# Editing a nanobody against the mRNA interferase RelE/StbE

The target is the mRNA interferase RelE/StbE from Pseudomonadota: MKTYELKFRKNALKEWNRLDATVRRQLSRKLMERLVEPRVESARLSDMPGCYKIKLVASGYRLIYQVIDGELVVLVIAIGKREADAAYRKAHIRLK

The starting binder is a nanobody: EVQLVESGGGLVQAGGSLRLSCVASGILVEDHIMAWYRQPPGNERDWVATIIDDGTAYADSVKGRFTVSRDNAKNTLYLQMNSLEPEDTATYYCWDFNNEIWGQGTLVTVSS

This is the structural model for those sequences.
Amino acid sequence: MKTYELKFRKNALKEWNRLDATVRRQLSRKLMERLVEPRVESARLSDMPGCYKIKLVASGYRLIYQVIDGELVVLVIAIGKREADAAYRKAHIRLK
Amino acid sequence: EVQLVESGGGLVQAGGSLRLSCVASGILVEDHIMAWYRQPPGNERDWVATIIDDGTAYADSVKGRFTVSRDNAKNTLYLQMNSLEPEDTATYYCWDFNNEIWGQGTLVTVSS
């Protein structure tokens, strides 16, 4: 079983740095699980190939990452609240 | 100013063990995503291990042999390296993801 290296796009890192500690810890736990098994079918984003989401139901945060198999990398693209699909829109812009 | 200072490198025989330290100032290591990377002679830097809060992840080449940890009271990140092999020879770097800051590195040489 291959473990993926974690990387952040610069904008996503800024969003991570602004998270409060509770949200950050919750995202961290899920993110570490994804480094071992990054391709979670139920979390796949159909219109963004190779991208998946982590969602926190209580806080409404979403984290979008891209899986790069050739380099064994999980690249965090965007983090945002569920309202108006902020993370999704950010990821779409950043991947273009 | 954020600074990361690695230490604990040296010459060790194959099969041996070393513990590397990364002492941080200007940040709390417990609040940041921290990692170890290594650069073998003449090669690019390779990821070794990452620690976020309670979670750790390891490159396949070191899994089961290396352990990343931290001591929050000393604001220090550790890399315990066991069952060392000549292929582990490299300069080892501490990395703070949040600020994108590298330490200066500490050289580990594993002889056969």

All structures and outcomes described here are computed rather than measured, and real binding may differ.

## Round 1: Ile52→Arg and Tyr58→Asp

If Ile52→Arg and Tyr58→Asp are introduced, predicted binding is severely impaired. In the binder's CDR2, Ile52 rests against Ser28 and Met32 of a target helix, while Tyr58 only grazes target Thr3. The variant cannot be placed reliably. A charge beside the nonpolar methionine may be unfavorable, but either edit could be responsible. The parent sequence, meaning the best design so far, remains the starting nanobody.

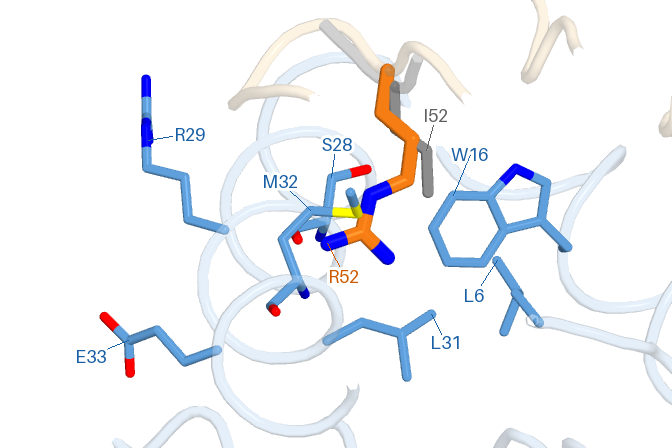
Ile52→Arg on the parent's pose, with the old side chain gray, the new one orange and target residues, including Ser28 and Met32, blue. Throughout, dashed lines are the polar contacts of just the one model drawn; the text counts only contacts that most of the models share.

## Round 2: Asp54→Thr

The binder with Asp54→Thr is predicted to be comparable to the parent sequence. Neither side chain at this CDR2 position makes lasting contact with the target, which probably explains the indifference. Elsewhere, binder Ile33 gains contact with target Leu6, and binder Asp53 loses a hydrogen bond to target Ser28. The edit is not kept.

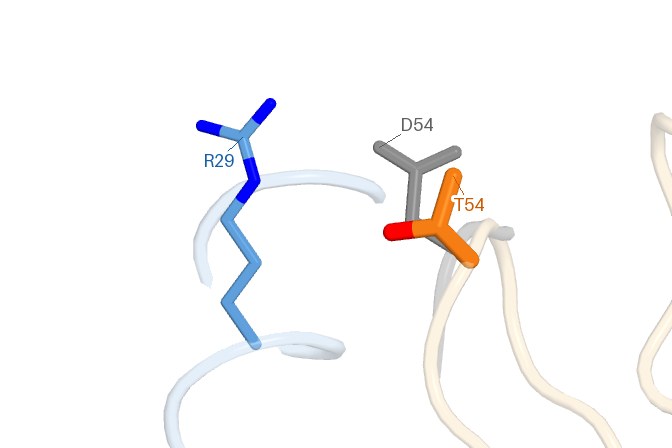
Asp54→Thr, shown with target Arg29.

## Round 3: Phe97→Gln

The edit Phe97→Gln tightens the binder's modelled hold on the target. The CDR3 phenylalanine lies against Leu6 and Phe8 of a target strand, and glutamine retains only the contact with Phe8. A polar amide may suit the strand's backbone better than a ring does, although these contacts alone do not explain the gain. The edit is carried forward.

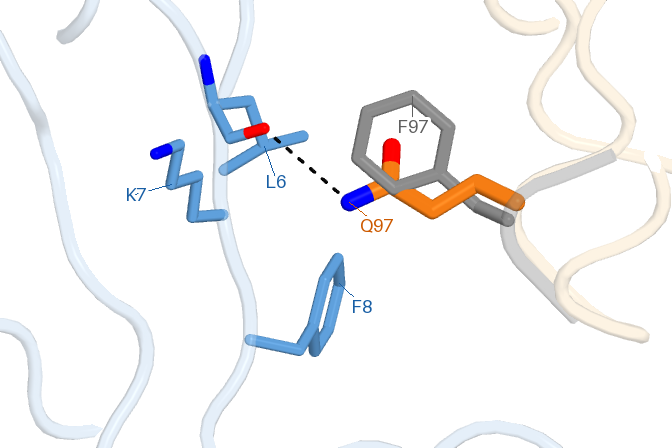
Phe97→Gln, with target Leu6, Lys7 and Phe8.

## Round 4: Ile33→Thr and Asn98→Tyr

Evaluated together, Ile33→Thr and Asn98→Tyr badly hurt predicted binding. In the parent sequence, CDR1 Ile33 meets the target's aromatic Phe8 and Trp16, and CDR3 Asn98 hydrogen-bonds to target Asn17. No dependable pose emerges for the variant. It trades away both nonpolar surface and a hydrogen-bonding amide, and either loss might matter. Both edits are dropped.

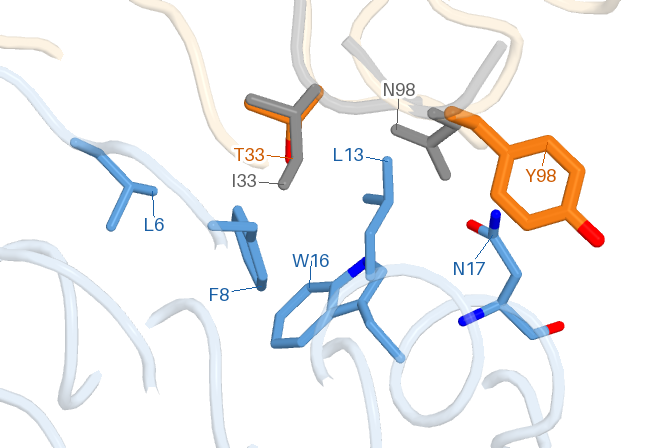
Ile33→Thr and Asn98→Tyr on the parent's pose, with target Phe8, Trp16 and Asn17.

## Round 5: Ala57→Phe and Asn98→Thr

For Ala57→Phe and Asn98→Thr, the computed change in binding is a large decrease. CDR2 Ala57 only brushes the target, whereas phenylalanine presses against target Leu6, Met32 and Leu35. Binder Thr98 touches target Leu13 but lacks the hydrogen bonds to Asn17. Meanwhile, binder Ile52 leaves target Ser28 and Met32 for Trp16, suggesting that the new ring displaces a useful neighbor. Neither edit is kept.

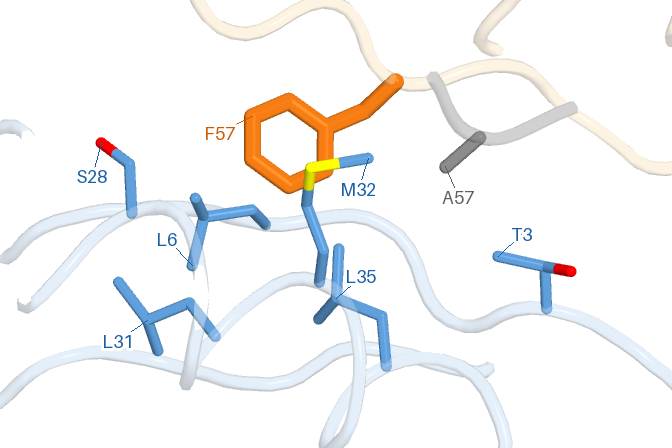
Ala57→Phe, with target Leu6, Met32 and Leu35.

## Round 6: Thr56→Val and Tyr58→Leu

If Thr56→Val and Tyr58→Leu are introduced, binding is expected to improve. Before and after, these CDR2 positions only skim target Met32 and Thr3, respectively, so the contacts offer no explanation. Aliphatic side chains may suit this edge of the interface, but neither edit can be credited alone. Both enter the parent sequence.

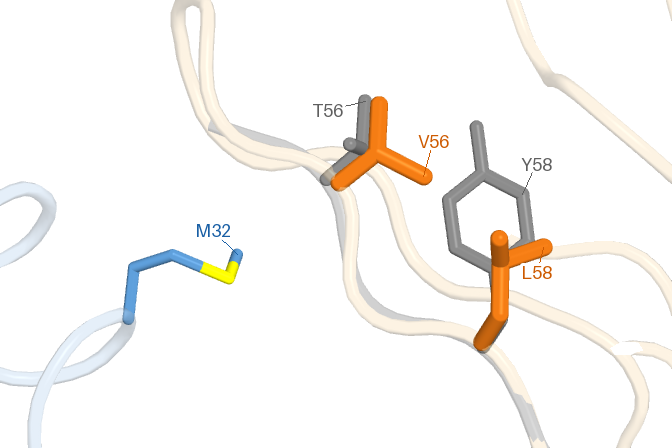
Thr56→Val and Tyr58→Leu, with target Met32.

## Round 7: Ile52→Ser

With Ile52→Ser, the binder is predicted to be far weaker than the parent sequence. Isoleucine covers target Ser28 and Met32, and the serine variant finds no convincing placement. This lone edit shows that the position matters, probably because a small polar side chain cannot supply the nonpolar surface that the helix needs. Isoleucine stays.

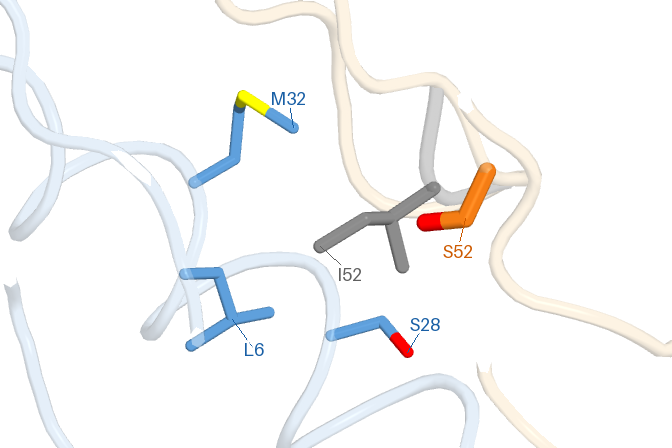
Ile52→Ser on the parent's pose, with target Leu6, Ser28 and Met32.

## Round 8: Ile52→Gln, Gln97→Ile and Glu100→Phe

Combining Ile52→Gln, Gln97→Ile and Glu100→Phe greatly loosens the modelled hold. In the current parent sequence, Gln97 hydrogen-bonds to the backbone of target Leu6 and touches Phe8, while CDR3 Glu100 forms a salt bridge with target Lys10 and touches Leu13. Their nonpolar replacements cannot make those polar links, and binder Gln52 puts an amide where isoleucine meets target Met32. The pose is uncertain, the causes are inseparable, and all three edits are discarded.

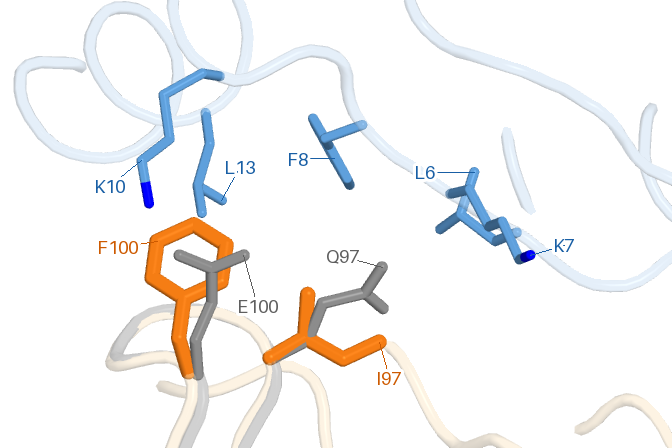
Gln97→Ile and Glu100→Phe on the parent's pose, with target Leu6, Phe8, Lys10 and Leu13.

## Round 9: Ile52→Tyr and Asn98→Gln

Assessed as a pair, Ile52→Tyr and Asn98→Gln severely hurt predicted binding. Both enlarge a contacting side chain, the first at target Ser28 and Met32, the second at target Asn17. The longer amide might misalign a hydrogen bond, but without a trustworthy pose the loss cannot be assigned to either edit. The parent sequence is unchanged.

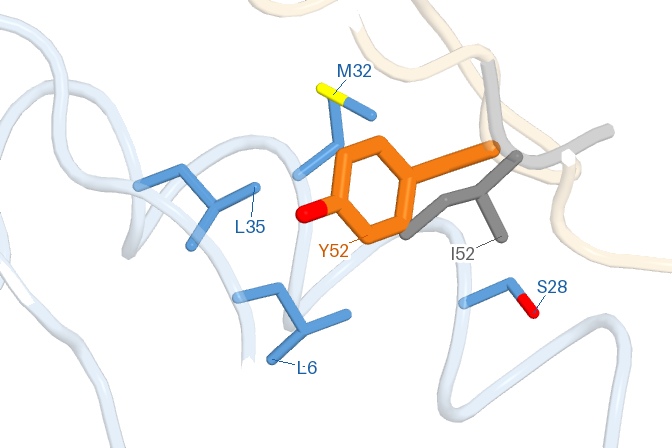
Ile52→Tyr on the parent's pose, with target Ser28, Met32 and Leu35.

## Round 10: Ile33→Asp and Leu58→Tyr

For Ile33→Asp and Leu58→Tyr, computed binding falls steeply. The variant has no reliable placement. Restoring binder Tyr58, near target Thr3, returns a residue that earlier designs accommodate. Aspartate is therefore the likelier cause, since burying a charge where isoleucine meets target Phe8 and Trp16 would be costly. Neither edit is retained.

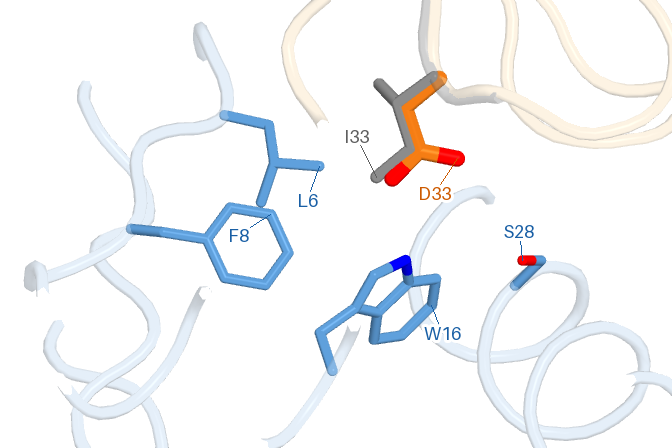
Ile33→Asp on the parent's pose, with target Leu6, Phe8 and Trp16.

## Round 11: Asp53→Leu, Val56→Leu and Leu58→Arg

If Asp53→Leu, Val56→Leu and Leu58→Arg are introduced, predicted binding is essentially unchanged. Binder Leu53 keeps the aspartate's contact with target Arg25 and adds Ser28, while the other two positions still only graze target Met32 and Thr3. These CDR2 sites appear tolerant of varied chemistry here. The parent sequence stands.

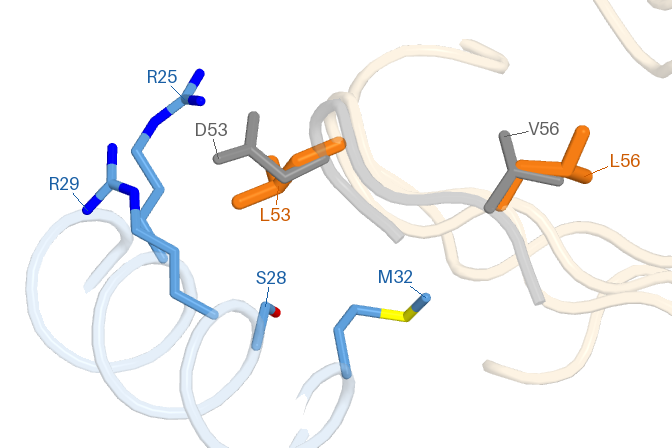
Asp53→Leu and Val56→Leu, with target Arg25, Ser28 and Met32.

## Round 12: Ile33→Leu, Ile52→Tyr and Gly55→Ala

The binder with Ile33→Leu, Ile52→Tyr and Gly55→Ala is predicted to be stronger than the parent sequence. Its Leu33 retains target Phe8 and Trp16 and also reaches Leu6, Ser28 and Met32, bridging strand and helix. Its Tyr52 extends along the helix, adding target Arg25 and Arg29 to Ser28 and Met32. Its Ala55 settles against target Met32, which glycine scarcely reaches.

Elsewhere, binder Thr50 gains target Met32 and Leu35, and the backbone of binder Leu58 hydrogen-bonds to target Thr3. The broader packing seems to outweigh two losses: binder Asp53 leaves target Arg25, and binder Asn98 loses its side-chain bond to target Asn17. Tyr52 also appears in round 9, so the accompanying edits evidently matter. All three edits are carried forward.

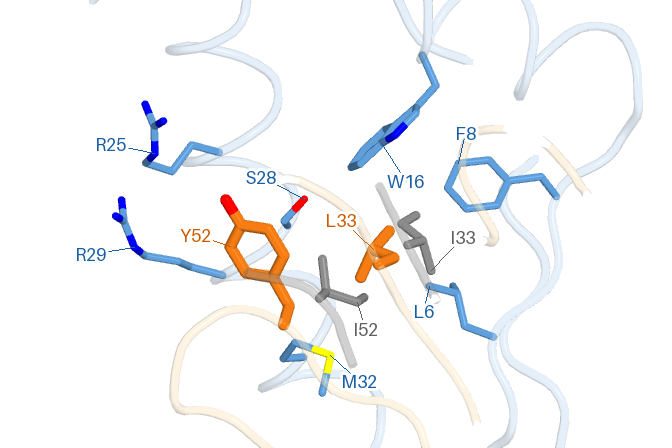
Ile33→Leu and Ile52→Tyr, with target Phe8, Trp16, Arg25, Arg29 and Met32.

## Round 13: Tyr52→Ile

The reversal Tyr52→Ile loosens the modelled hold. Tyrosine spans the target helix from Arg25 to Met32, whereas isoleucine sits against target Phe8 and Trp16 in a shifted pose. Binder Leu33 loses target Trp16, and binder Thr50 loses target Met32 and Leu35. New contacts, including a salt bridge from binder Asp53 to target Arg24, apparently do not compensate. Tyrosine seems to help seat the binder and is kept.

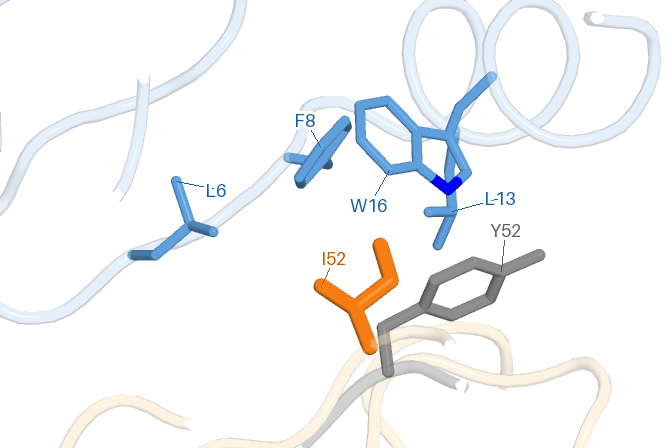
Tyr52→Ile, with the parent laid onto the new pose beside target Phe8 and Trp16.

## Round 14: Ala55→Leu

Evaluated alone, Ala55→Leu greatly hurts predicted binding. Alanine touches only target Met32, while leucine also reaches Leu6, Ser28 and Leu31. However, the binder moves: its Leu33 loses target Leu6 and Trp16, and its Thr50 loses target Met32. The longer side chain probably gains its contacts at its neighbors' expense. Alanine stays.

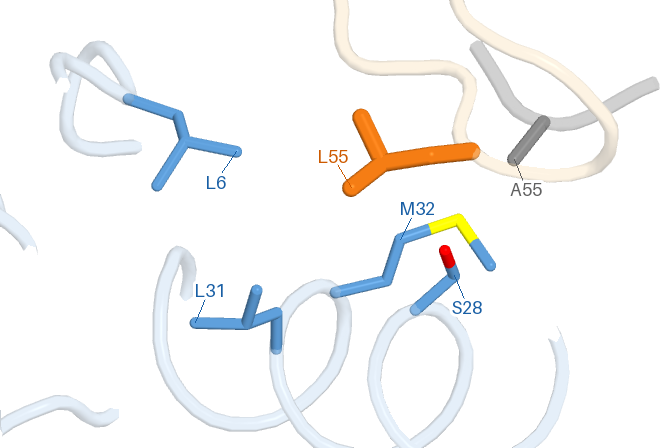
Ala55→Leu, with the parent laid onto the new pose beside target Leu6, Ser28, Leu31 and Met32.

## Round 15: Leu33→Phe, Ala55→Val and Asn98→Arg

For Leu33→Phe, Ala55→Val and Asn98→Arg, the computed change in binding is negligible. Binder Phe33 preserves the leucine's contacts and adds target Leu31, and binder Val55 stays on target Met32. Binder Arg98 adds hydrogen bonds to target Asn17 but approaches the like charge of Arg24. That repulsion, and binder Thr50 parting from target Leu35, may offset the gains. The edits are not adopted.

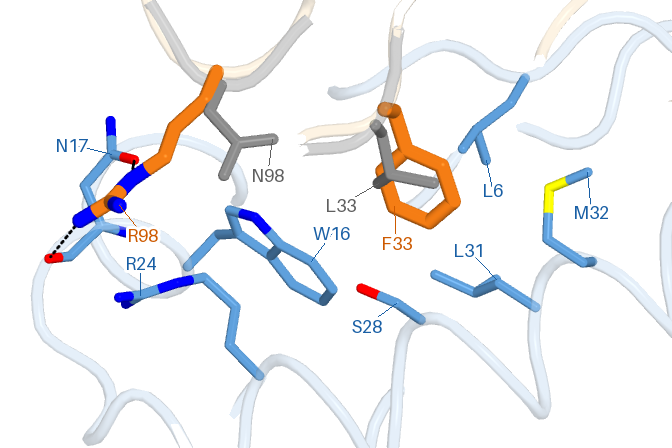
Leu33→Phe and Asn98→Arg, with target Trp16, Asn17, Arg24 and Leu31.

## Round 16: Asp31→Tyr, Val56→Ile and Leu58→Arg

If Asp31→Tyr, Val56→Ile and Leu58→Arg are introduced, binding is expected to suffer. CDR1 Tyr31 reaches target Ala21, where aspartate has no stable partner, and binder Ile56 remains peripheral. Binder Arg58 lacks the backbone hydrogen bond to target Thr3, and binder Tyr52 exchanges target Arg29 and Met32 for Arg24. These losses plausibly outweigh the new contacts, and the parent sequence is retained.

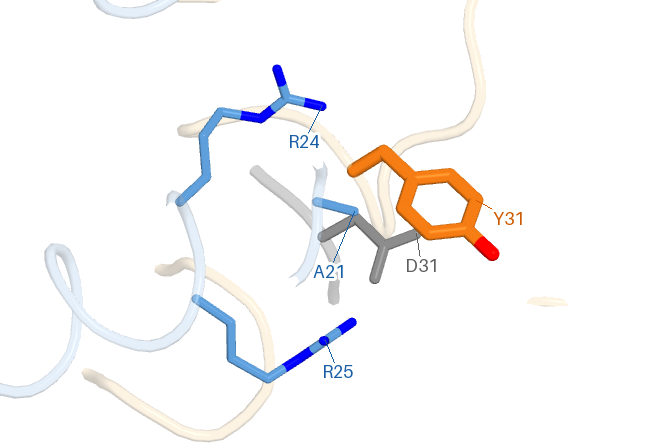
Asp31→Tyr, with target Ala21, Arg24 and Arg25.

## Round 17: Glu30→Arg, Leu33→Ile and Gln97→Lys

With Glu30→Arg, Leu33→Ile and Gln97→Lys, the binder is predicted to be weaker than the parent sequence. CDR1 position 30 has no steady partner in either form. Binder Ile33 lacks the leucine's contacts with target Phe8 and Met32, and binder Lys97 leaves target Phe8 to touch Leu6 and hydrogen-bond to its backbone. Uncovering Phe8 may contribute, as may a lost salt bridge between binder Asp53 and target Arg29. The edits are dropped.

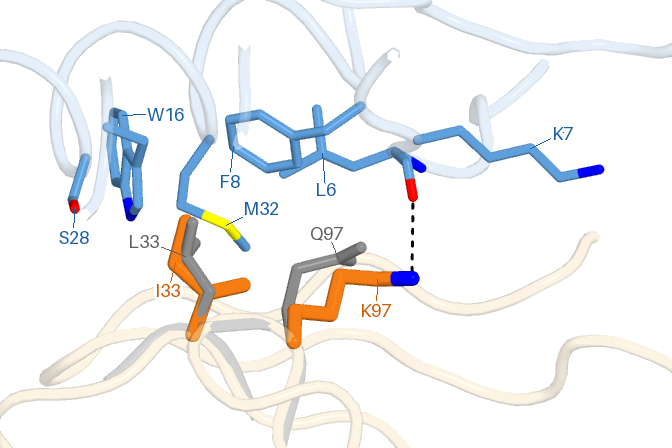
Leu33→Ile and Gln97→Lys, with target Leu6, Phe8, Trp16 and Met32.

## Round 18: Leu33→His, Ala55→Gly and Ala57→Thr

Together, Leu33→His, Ala55→Gly and Ala57→Thr make the modelled hold far looser. Histidine brings polarity to the site facing target Leu6, Phe8 and Trp16, glycine removes the methyl group on target Met32, and threonine enlarges a residue resting on target Leu35. Any of these could disturb the fit, but there is no credible pose to distinguish them. None is kept.

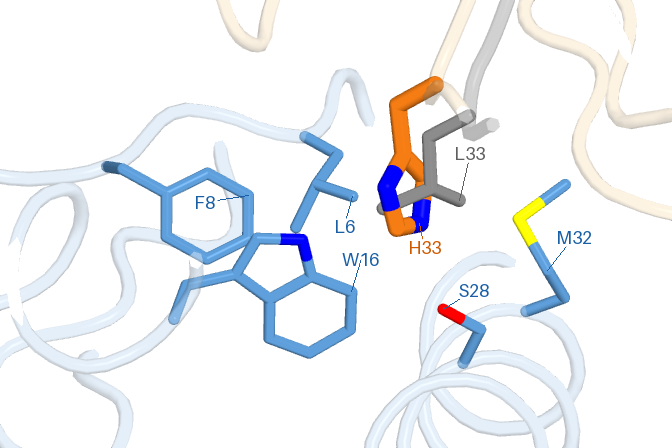
Leu33→His on the parent's pose, with target Leu6, Phe8 and Trp16.

## The resulting design and the target's preferences

The best design overall comes from round 12 and is predicted to bind far better than the starting nanobody. It carries Ile33→Leu, Ile52→Tyr, Gly55→Ala, Thr56→Val, Tyr58→Leu and Phe97→Gln, and its interface is modelled with confidence.

Its sequence is: EVQLVESGGGLVQAGGSLRLSCVASGILVEDHLMAWYRQPPGNERDWVATIYDDAVALADSVKGRFTVSRDNAKNTLYLQMNSLEPEDTATYYCWDQNNEIWGQGTLVTVSS

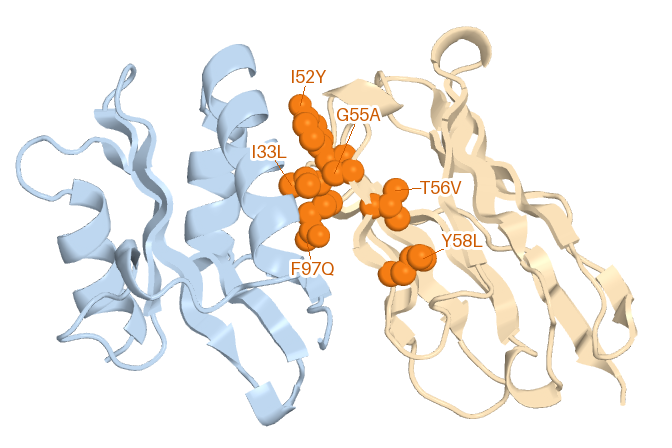
The whole final complex, with the target pale blue, the binder pale orange and side chains that differ from the start as orange spheres.

The predictions favor a binder that covers the target's nonpolar Leu6, Phe8, Trp16 and Met32. Binder position 33 does this well as leucine, with phenylalanine a plausible alternative. Position 52 needs substantial nonpolar surface, and alongside Leu33 and Ala55, tyrosine is preferred to isoleucine. Small residues such as alanine suit binder positions 55 and 57.

Around this center, the favored binder places Gln97 against target Phe8, the Asn98 backbone at target Asn17, Glu100 on target Leu13 and Asp53 in a salt bridge with target Arg29. Its unedited framework residues Tyr37, Trp47, Asp60 and Lys63, together with the Leu58 backbone, hold the target's N-terminal stretch through Glu5.

The predictions disfavor serine at binder position 52 and leucine at 55. Combined edits also warn, less directly, against polar or charged residues at 33, arginine or glutamine at 52, and bulk at 57. Above all, they favor side chains that fill the available space without pulling their neighbors off the target.